Scientist: The target is a low-complexity protein from Cyanophyceae, or possibly one domain of it.

Target sequence: MVSLLLLLPSGSTLAANPEDVQKLLTIGECNGCDLSEANLYNFILEGARLSGANLAAAALQGSNLNLARLDKANLQKANLAMVKLQGANLREADLSGANLFTTDLTNADLTGANLKEADLERANLEGANLTNADLRGANLSKVKLTGARLTGAKLTGTIMPDGKGYQPGPSNPIGNPSLSR

Starting minibinder sequence: MIQRKLSELTIEELLINALGALQGIPPAFKKLKKAISAFLDAKDPEEKKKEVERIKENFKGYPEAKKFLEELDKK

Predicted structure:
């Protein structure tokens, strides 16, 4: 039984490095830190400096990370459901397999980010920069993409906002990244 | 940096927190995510209440969910 205890702040035993969690919560900066599997849900972390941090499998659901610096961060399989990431810097971040259900990524910079197999269902990507992002196998069902930049993005196997699989070609309104593979 | 208390969360935020607790149990996670999607899509307040009640039934046998259920009832 993977525990319902994650509903409650009980799981400090899941944090990889409790001192790094304390540093983040105290000064708002933990560049390059080990925050893997940390319980960081429902926090106000606006503007946090987390460049290159290891947040793999971290529980961040419901947190506010607007304007955070997460460039090159490892967010593999992190729980980012309903996280606010408006205007966040996620350049070259690894979000593969992440849960981004209902996440607000409005105007976020996802240039070169790895989003392979990520669950972005109902996420808001309005104005986001996804230039050269890897979205292969991602779920974009019901995603808002108005104003998003998808130049060079990889979309093979992606579920598109209408719930249908990606179909490369001139008639695809999201663009045609088949040349970039 | 400040952690928001469960009492400060919207009903949607509470449901998403419940979903996070199931991330390591794919069948239960998928089932709850579908229920939350039905809640988000419902426009009739009575249909929203029905979806919430269905979700609550999945947690009533677990003492560790007591505070979550109490906060959900206040919404």
């Amino acid at each position: 039984m993977v525990s319902l205890l994650l509903l409650l702040p009980s799981g400090s035993t899941l944090a990889a490095n409790p001192e790094d969690v304390q540093k983040l919560l105290t000064i708002g900066e933990c560049n390059g830190c080990d925050l893997s599997e940390a319980n960081l849900y429902n926090f106000i972390l606006e503007g946090a400096r987390l460049s290159g941090a290891n947040l793999a499998a971290a529980a961040l659901q419901g947190s506010n990370l607007n304007l955070a610096r997460l460039d090159k961060a490892n967010l593999q399989k992190a729980n980012l459901a309903m996280v606010k990431l408006q205007g966040a810097n996620l350049r070259e971040a690894d979000l593969s397999g992440a849960n981004l259900f209902t996440t607000d990524l409005t105007n976020a910079d996802l240039t070169g980010a790895n989003l392979k197999e990520a669950d972005l269902e109902r996420a808001n990507l309005e104005g986001a920069n996804l230039t050269n992002a890897d979205l292969r196998g991602a779920n974009l069902s019901k995603v808002k993409l108005t104003g998003a930049r998808l130049t060079g993005a990889k979309l093979t196997g992606t579920i598109m906002p209408d719930g249908k699989g990606y179909q490369p070609g001139p008639s695809n309104p999201i663009g045609n990244p088949s040349l970039s593979r | 940096m400040i952690q928001r208390k469960l009492s400060e969360l919207t009903i949607e935020e509470l449901l998403i927190n419940a979903l996070g607790a199931l991330q390591g149990i794919p069948p239960a996670f998928k089932k709850l995510k579908k229920a939350i999607s039905a809640f988000l899509d419902a426009k009739d307040p009575e249909e929203k209440k029905k979806e919430v009640e269905r979700i609550k039934e999945n947690f009533k046998g677990y003492p560790e969910a007591k505070k979550f259920l109490e906060e959900l009832d206040k919404k």

All structures and binding effects discussed here are computed predictions rather than measurements.

What does K33S, in the binder's second helix, do?

Colleague: The predicted effect is strongly negative. Lys33 lies against the target's Phe101 and Glu121 and forms salt bridges with its Asp119 and Glu121. With serine, the binder cannot be placed reliably on the target. A short, neutral side chain probably leaves that acidic patch without a partner. The starting design remains the template, the one on which changes are made.

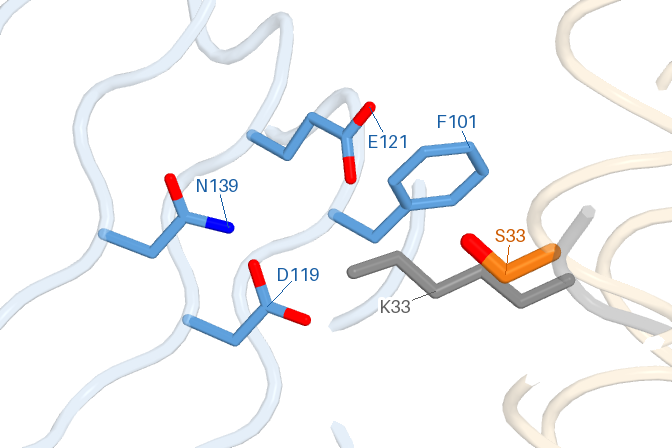
K33S beside target Phe101, Asp119 and Glu121, with the old side chain in gray, the new one in orange and target residues in blue. Dashes in these pictures mark polar contacts in a single prediction; a bond that most other predictions lack is treated as absent in the text.

Scientist: What about L40S, farther along that helix?

Colleague: Predicted binding is essentially unchanged, so the template stays. Leu40 rests against the target's Arg122, which serine only grazes. The binder shifts, its Met1 gaining contact with target Ala48 while its Ala21 leaves target Leu4. Leucine seems to contribute little here.

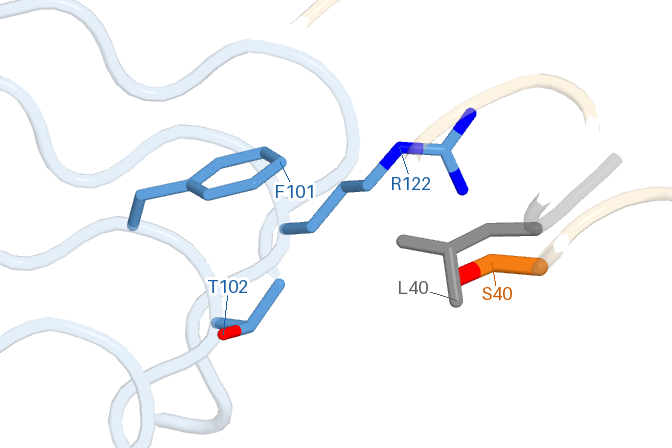
L40S near target Phe101, Thr102 and Arg122.

Scientist: How does Q3Y fare, in the binder's N-terminal loop?

Colleague: This design is a poorer predicted binder. Gln3 hydrogen-bonds to the backbone of target Tyr41 and touches the neighboring Asn42 and Phe43. Tyrosine keeps only the Phe43 contact, and the backbone hydrogen bond between binder Met1 and target Leu25 also disappears. The glutamine amide may hold this stretch in place in a way the bulky ring cannot.

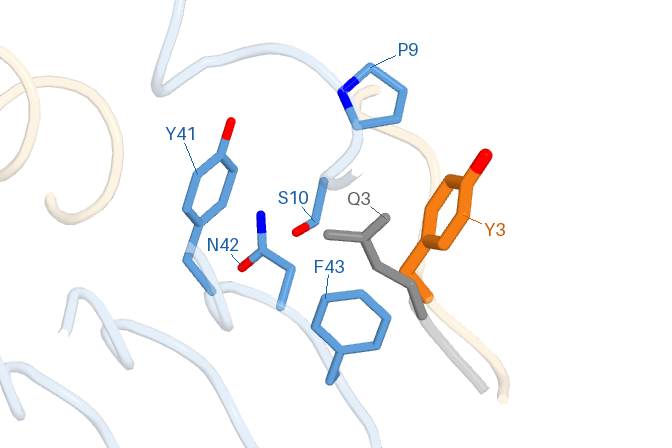
Q3Y with target Tyr41, Asn42 and Phe43.

Scientist: And L40F, in the second helix?

Colleague: Its predicted effect is positive, and this design becomes the template. Where leucine meets only the target's Arg122, phenylalanine also reaches its Met82, Phe101 and Thr102. The broad ring probably covers more of this partly nonpolar surface, outweighing a lost contact between binder Ala21 and target Leu4.

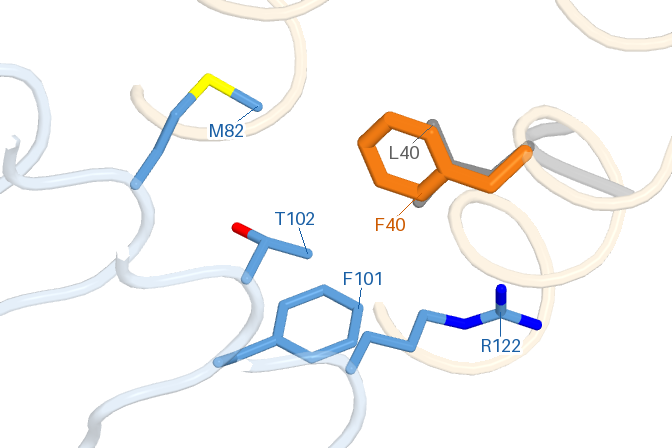
L40F among target Met82, Phe101, Thr102 and Arg122.

Scientist: What happens with Q3N and F40M together?

Colleague: They make a much poorer predicted binder. Asn3, shorter than glutamine, still touches target Phe43 but misses the backbone of target Tyr41. Met40 keeps the target's Phe101, Thr102 and Arg122 and loses its Met82. The missing hydrogen bond or the trade of a ring for a flexible chain could be responsible, and this design cannot separate them.

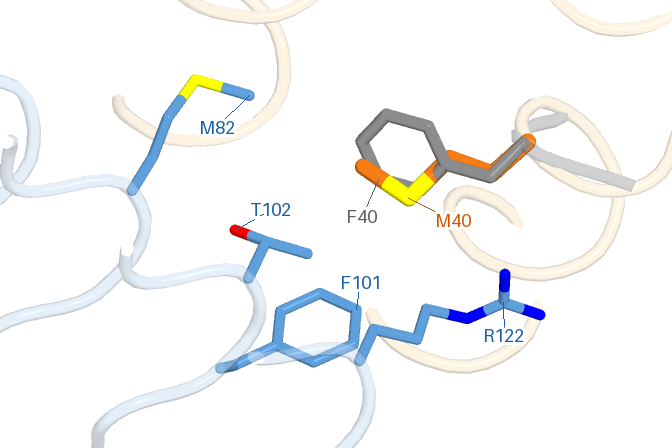
F40M with target Met82, Phe101, Thr102 and Arg122.

Scientist: What does S37W do, in the second helix?

Colleague: It has a large negative predicted effect. Ser37 hydrogen-bonds through its backbone to target Arg122, whereas the tryptophan design has no dependable bound arrangement. The indole may simply be too large for a position so close to the target.

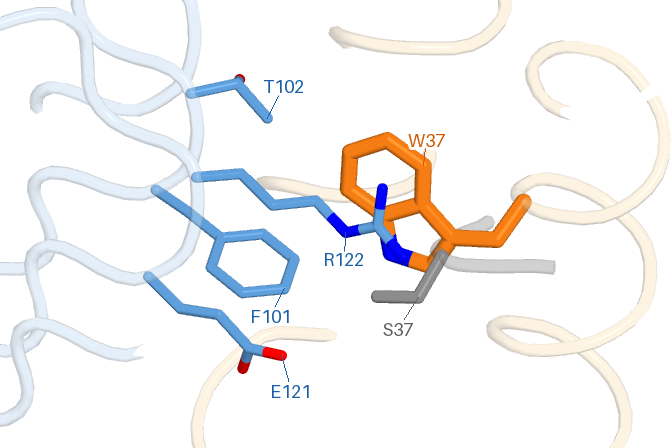
S37W near target Phe101, Thr102, Glu121 and Arg122.

Scientist: And S37N, at the same position?

Colleague: That is a better predicted binder, so S37N joins L40F in the template. Asn37 keeps the backbone bond to target Arg122, adds side-chain hydrogen bonds to the target's Glu121 and Arg122, and leans on its Phe101. A compact amide can both donate and accept hydrogen bonds, which plausibly suits these oppositely charged neighbors. Binder Phe40 loses touch with target Met82, suggesting that contact is dispensable.

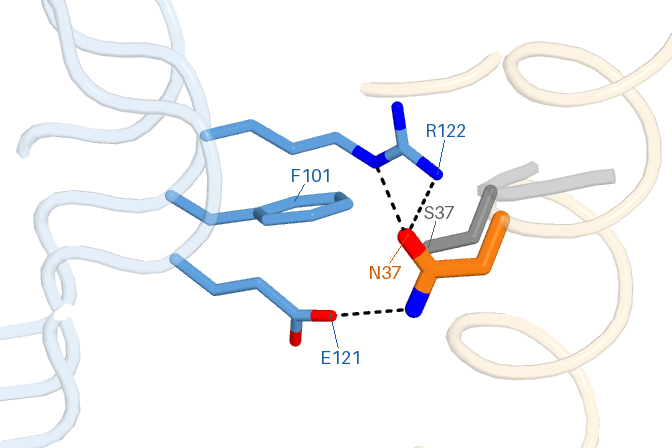
S37N beside target Phe101, Glu121 and Arg122.

Scientist: How about G20A, in the first helix?

Colleague: The predicted effect is neutral, and the change is not kept. Gly20 only brushes the target's Gln61 and Asn79. Alanine's methyl group settles against that Gln61, and binder Phe40 regains target Met82. There seems to be room for a methyl group, but little reward for it.

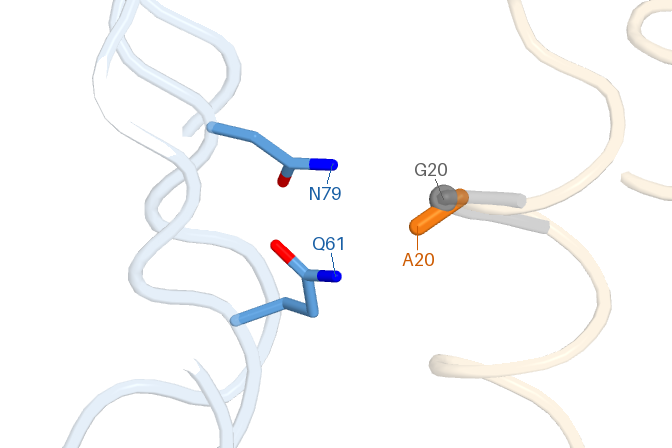
G20A near target Gln61 and Asn79.

Scientist: What comes of N58L, in the third helix?

Colleague: The design is a poorer predicted binder. Neither asparagine nor leucine makes lasting contact with the target. Elsewhere, binder Arg4 gains a hydrogen bond to the backbone of target Gly62, binder Gln23 gains one to target Asn99, and binder Ala21 meets target Leu4. The contacts do not explain the decline.

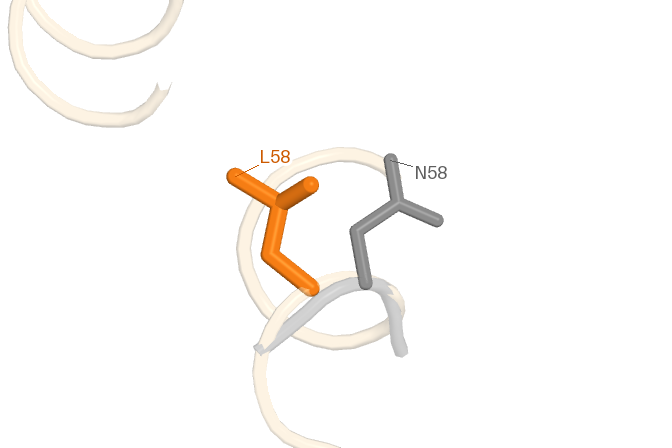
N58L, with no target residue close enough to draw.

Scientist: What about D41E, in the second helix?

Colleague: Here the predicted effect is negative. Aspartate and glutamate both form salt bridges with the target's Arg122 and Lys142. However, binder Asn37 loses its backbone bond to target Arg122, while binder Lys67 gains a hydrogen bond to target Tyr41. The longer acid may hold the arginine in a less suitable position, so reach appears to matter as well as charge.

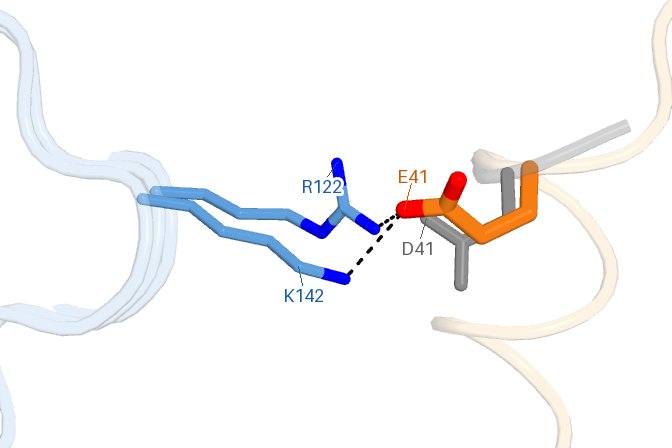
D41E with target Arg122 and Lys142.

Scientist: How does K33L, in the same helix, turn out?

Colleague: It gives a far poorer predicted binder. Leucine preserves the contact with target Phe101 but cannot form lysine's salt bridges with target Asp119 and Glu121. Binder Leu19 also comes away from that Phe101. Together with K33S, this suggests that the position needs its positive charge and that nonpolar contact is no substitute.

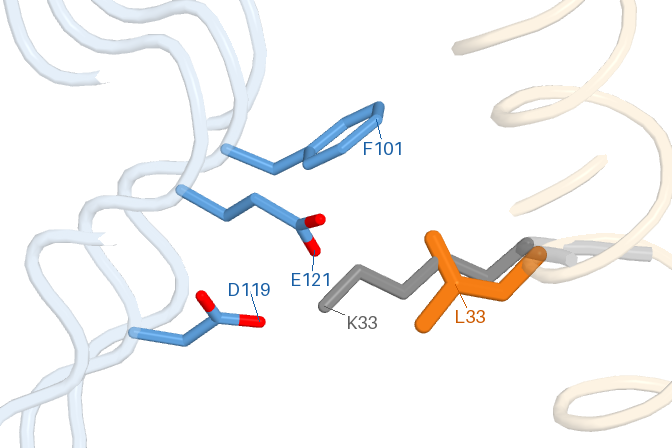
K33L beside target Phe101, Asp119 and Glu121.

Scientist: Suppose N17D, in the first helix, is paired with F40K?

Colleague: The predicted effect is strongly negative. Asp17 retains asparagine's hydrogen bond to target Asn42. Lys40 keeps the target's Thr102 and Arg122 but loses its Phe101, and binder Asn37 loses its backbone bond to that arginine. New contacts, binder Ile16 with target Gln61 and binder Phe68 with target Tyr41, do not compensate. Lysine beside arginine may be repelled, though the new charge at position 17 could also be costly.

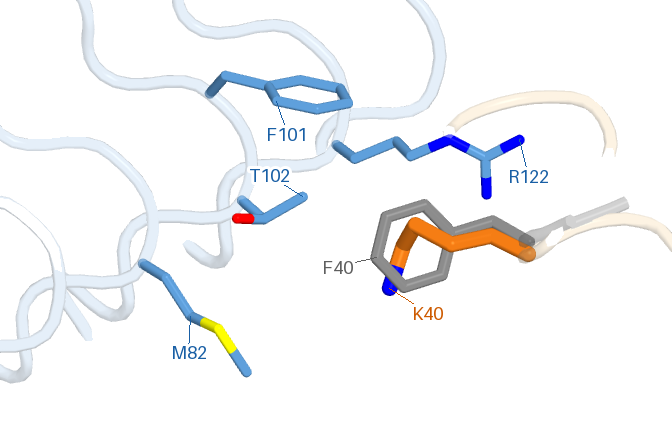
F40K near target Met82, Phe101, Thr102 and Arg122.

Scientist: And I16W, in the first helix, with N37D?

Colleague: This is a much poorer predicted binder, with no trustworthy placement on the target. In the template, Ile16 nestles among target Ala81, Met82 and Phe101, and Asn37 bonds to target Glu121 and Arg122. Tryptophan might crowd the first site and aspartate might repel the glutamate, but neither can be singled out.

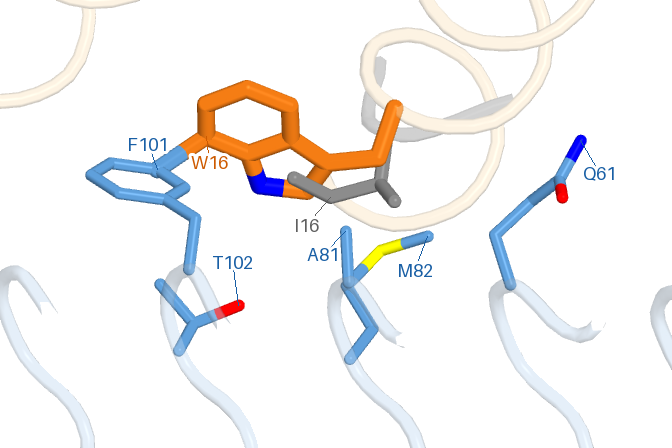
I16W among target Gln61, Ala81, Met82 and Phe101.

Scientist: What does D41Y do?

Colleague: Its predicted effect is large and negative. The tyrosine lies against target Lys142, but aspartate's salt bridges to target Arg122 and Lys142 are gone. As with D41E, binder Asn37 loses its backbone bond and binder Lys67 gains a bond to the target's own Tyr41. Since glutamate costs less, losing the charge probably accounts for the extra damage.

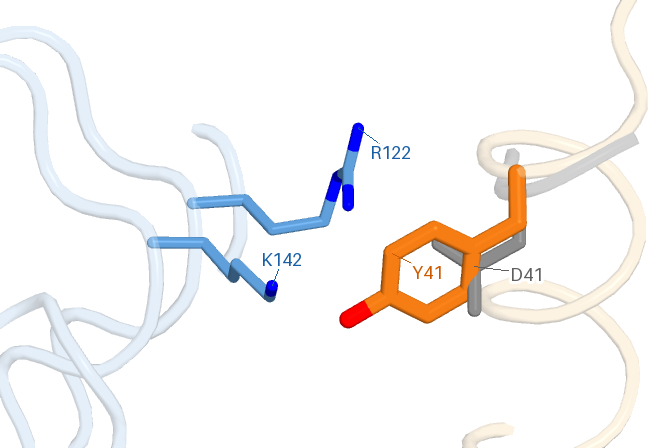
D41Y with target Arg122 and Lys142.

Scientist: How about R4H, in the N-terminal loop, with K33Y?

Colleague: The pair yields a far poorer predicted binder whose bound position is uncertain. In the template, Arg4 pairs backbone to backbone with target Asn42 and touches target Ile44. Tyr33 cannot supply lysine's charge to target Asp119 and Glu121, which fits the other changes at that position, although His4 may contribute too.

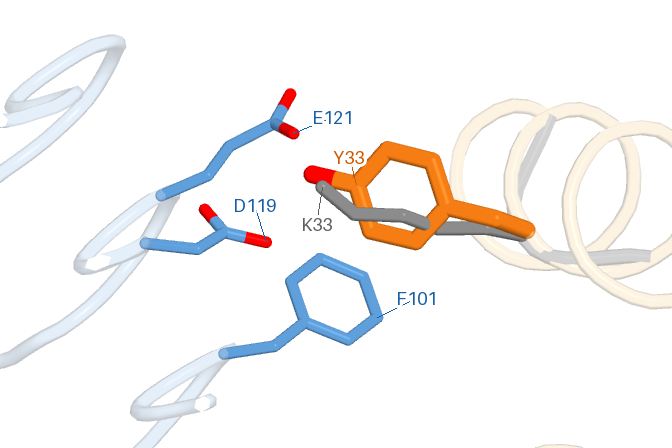
K33Y laid onto the template's pose, beside target Phe101, Asp119 and Glu121.

Scientist: What about I16V and L19V, both in the first helix?

Colleague: Together their predicted effect is strongly negative. Yet Val16 still meets target Ala81, Met82 and Phe101, and Val19 still meets that Phe101. Nearby, binder Glu12 leaves target Met82, the backbone of binder Gly20 bonds to target Asn79, and binder Gln23 trades that Asn79 for the target's Asn99 and Lys77 backbone. The smaller valines may fill the space less snugly, but the contacts give no clear explanation.

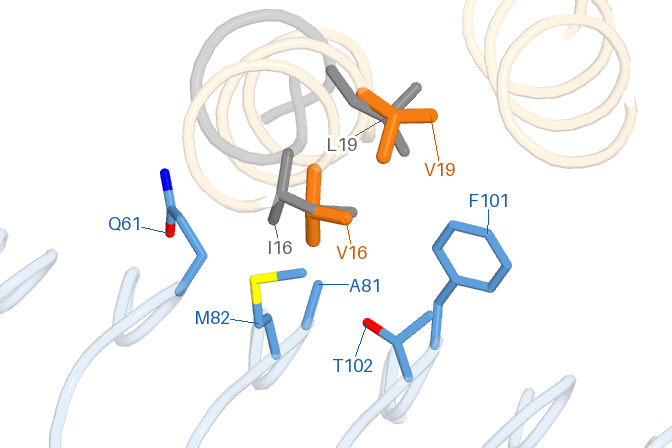
I16V and L19V near target Ala81, Met82 and Phe101.

Scientist: What happens with N17Q in the first helix and F29Y in the second?

Colleague: The design is a better predicted binder, and both changes enter the template. Gln17 keeps the hydrogen bond to target Asn42, adds one to the backbone of target Gln61, and lies along target Tyr41 and Asn42. Phe29 scarcely reaches target Asn99, whereas Tyr29 hydrogen-bonds to it. Both the longer amide and the added hydroxyl seem to bring polar partners within reach, though their separate contributions are unknown.

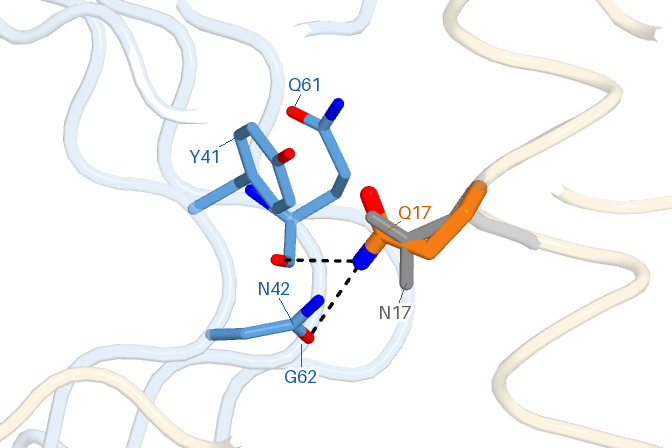
N17Q with target Tyr41, Asn42, Gln61 and Gly62.

Scientist: And E13Y, in the first helix?

Colleague: The predicted effect is negative, so the template stands. Glu13 touches target Met82, and tyrosine adds the target's Asn42 and Gly62, but the binder shifts. Its Met1 loses the backbone bond to target Leu25 and its contacts with target Leu25 and Gly28. Binder Ile2 picks up target Leu25 and Leu45, and binder Arg4 picks up target Phe43. Accommodating the ring may cost more at the N-terminus than it gains locally.

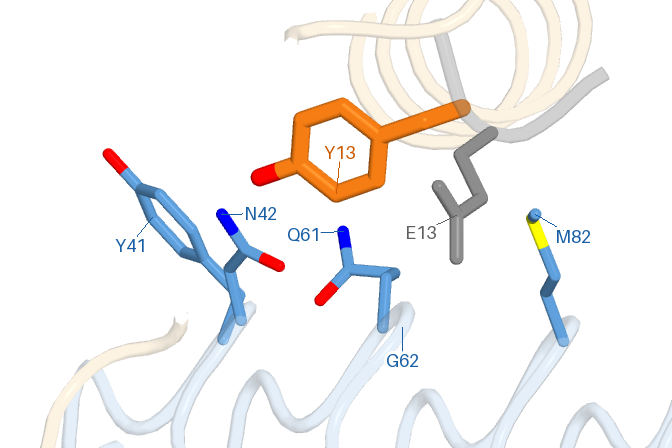
E13Y near target Asn42, Gly62 and Met82.

Scientist: Which design is best overall?

Colleague: The one carrying N17Q, F29Y, S37N and L40F. It is a far better predicted binder than the start, and its interface is modelled with confidence.

Its sequence is: MIQRKLSELTIEELLIQALGALQGIPPAYKKLKKAINAFFDAKDPEEKKKEVERIKENFKGYPEAKKFLEELDKK

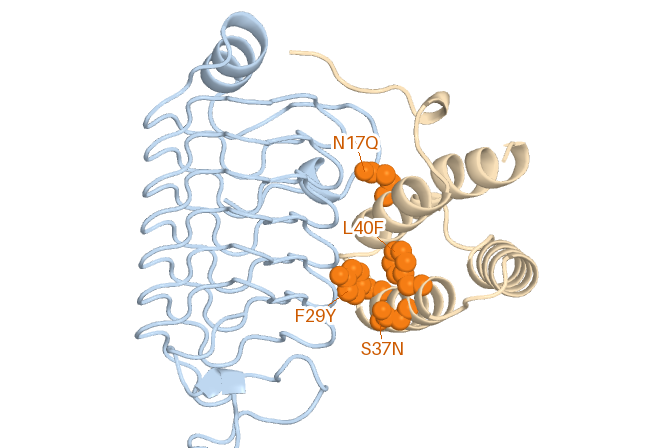
The whole final complex, with the target in pale blue, the binder in pale orange and side chains that differ from the start as orange spheres.

Scientist: So what does this target want from a binder?

Colleague: The predictions favor nonpolar cover for the target's Phe101, supplied by binder Ile16, Leu19, Ile36 and an aromatic Phe40. Beside it they favor matched charges: binder Lys33 for target Asp119 and Glu121, and the short acid Asp41 for target Arg122 and Lys142.

They also favor polar groups of suitable reach. These are binder Asn37 at target Glu121 and Arg122 and, judged only as a pair, binder Gln17 at target Asn42 and Gln61 with binder Tyr29 at target Asn99. The binder's first four residues do best lying along the target with their backbone hydrogen bonds intact and glutamine at position 3.

The predictions argue against removing the charge at binder positions 33 or 41, lengthening the acid at 41, shrinking 16 and 19 together, or putting large rings at 3, 13 or 37. Added contacts appear to help only when the main existing ones survive.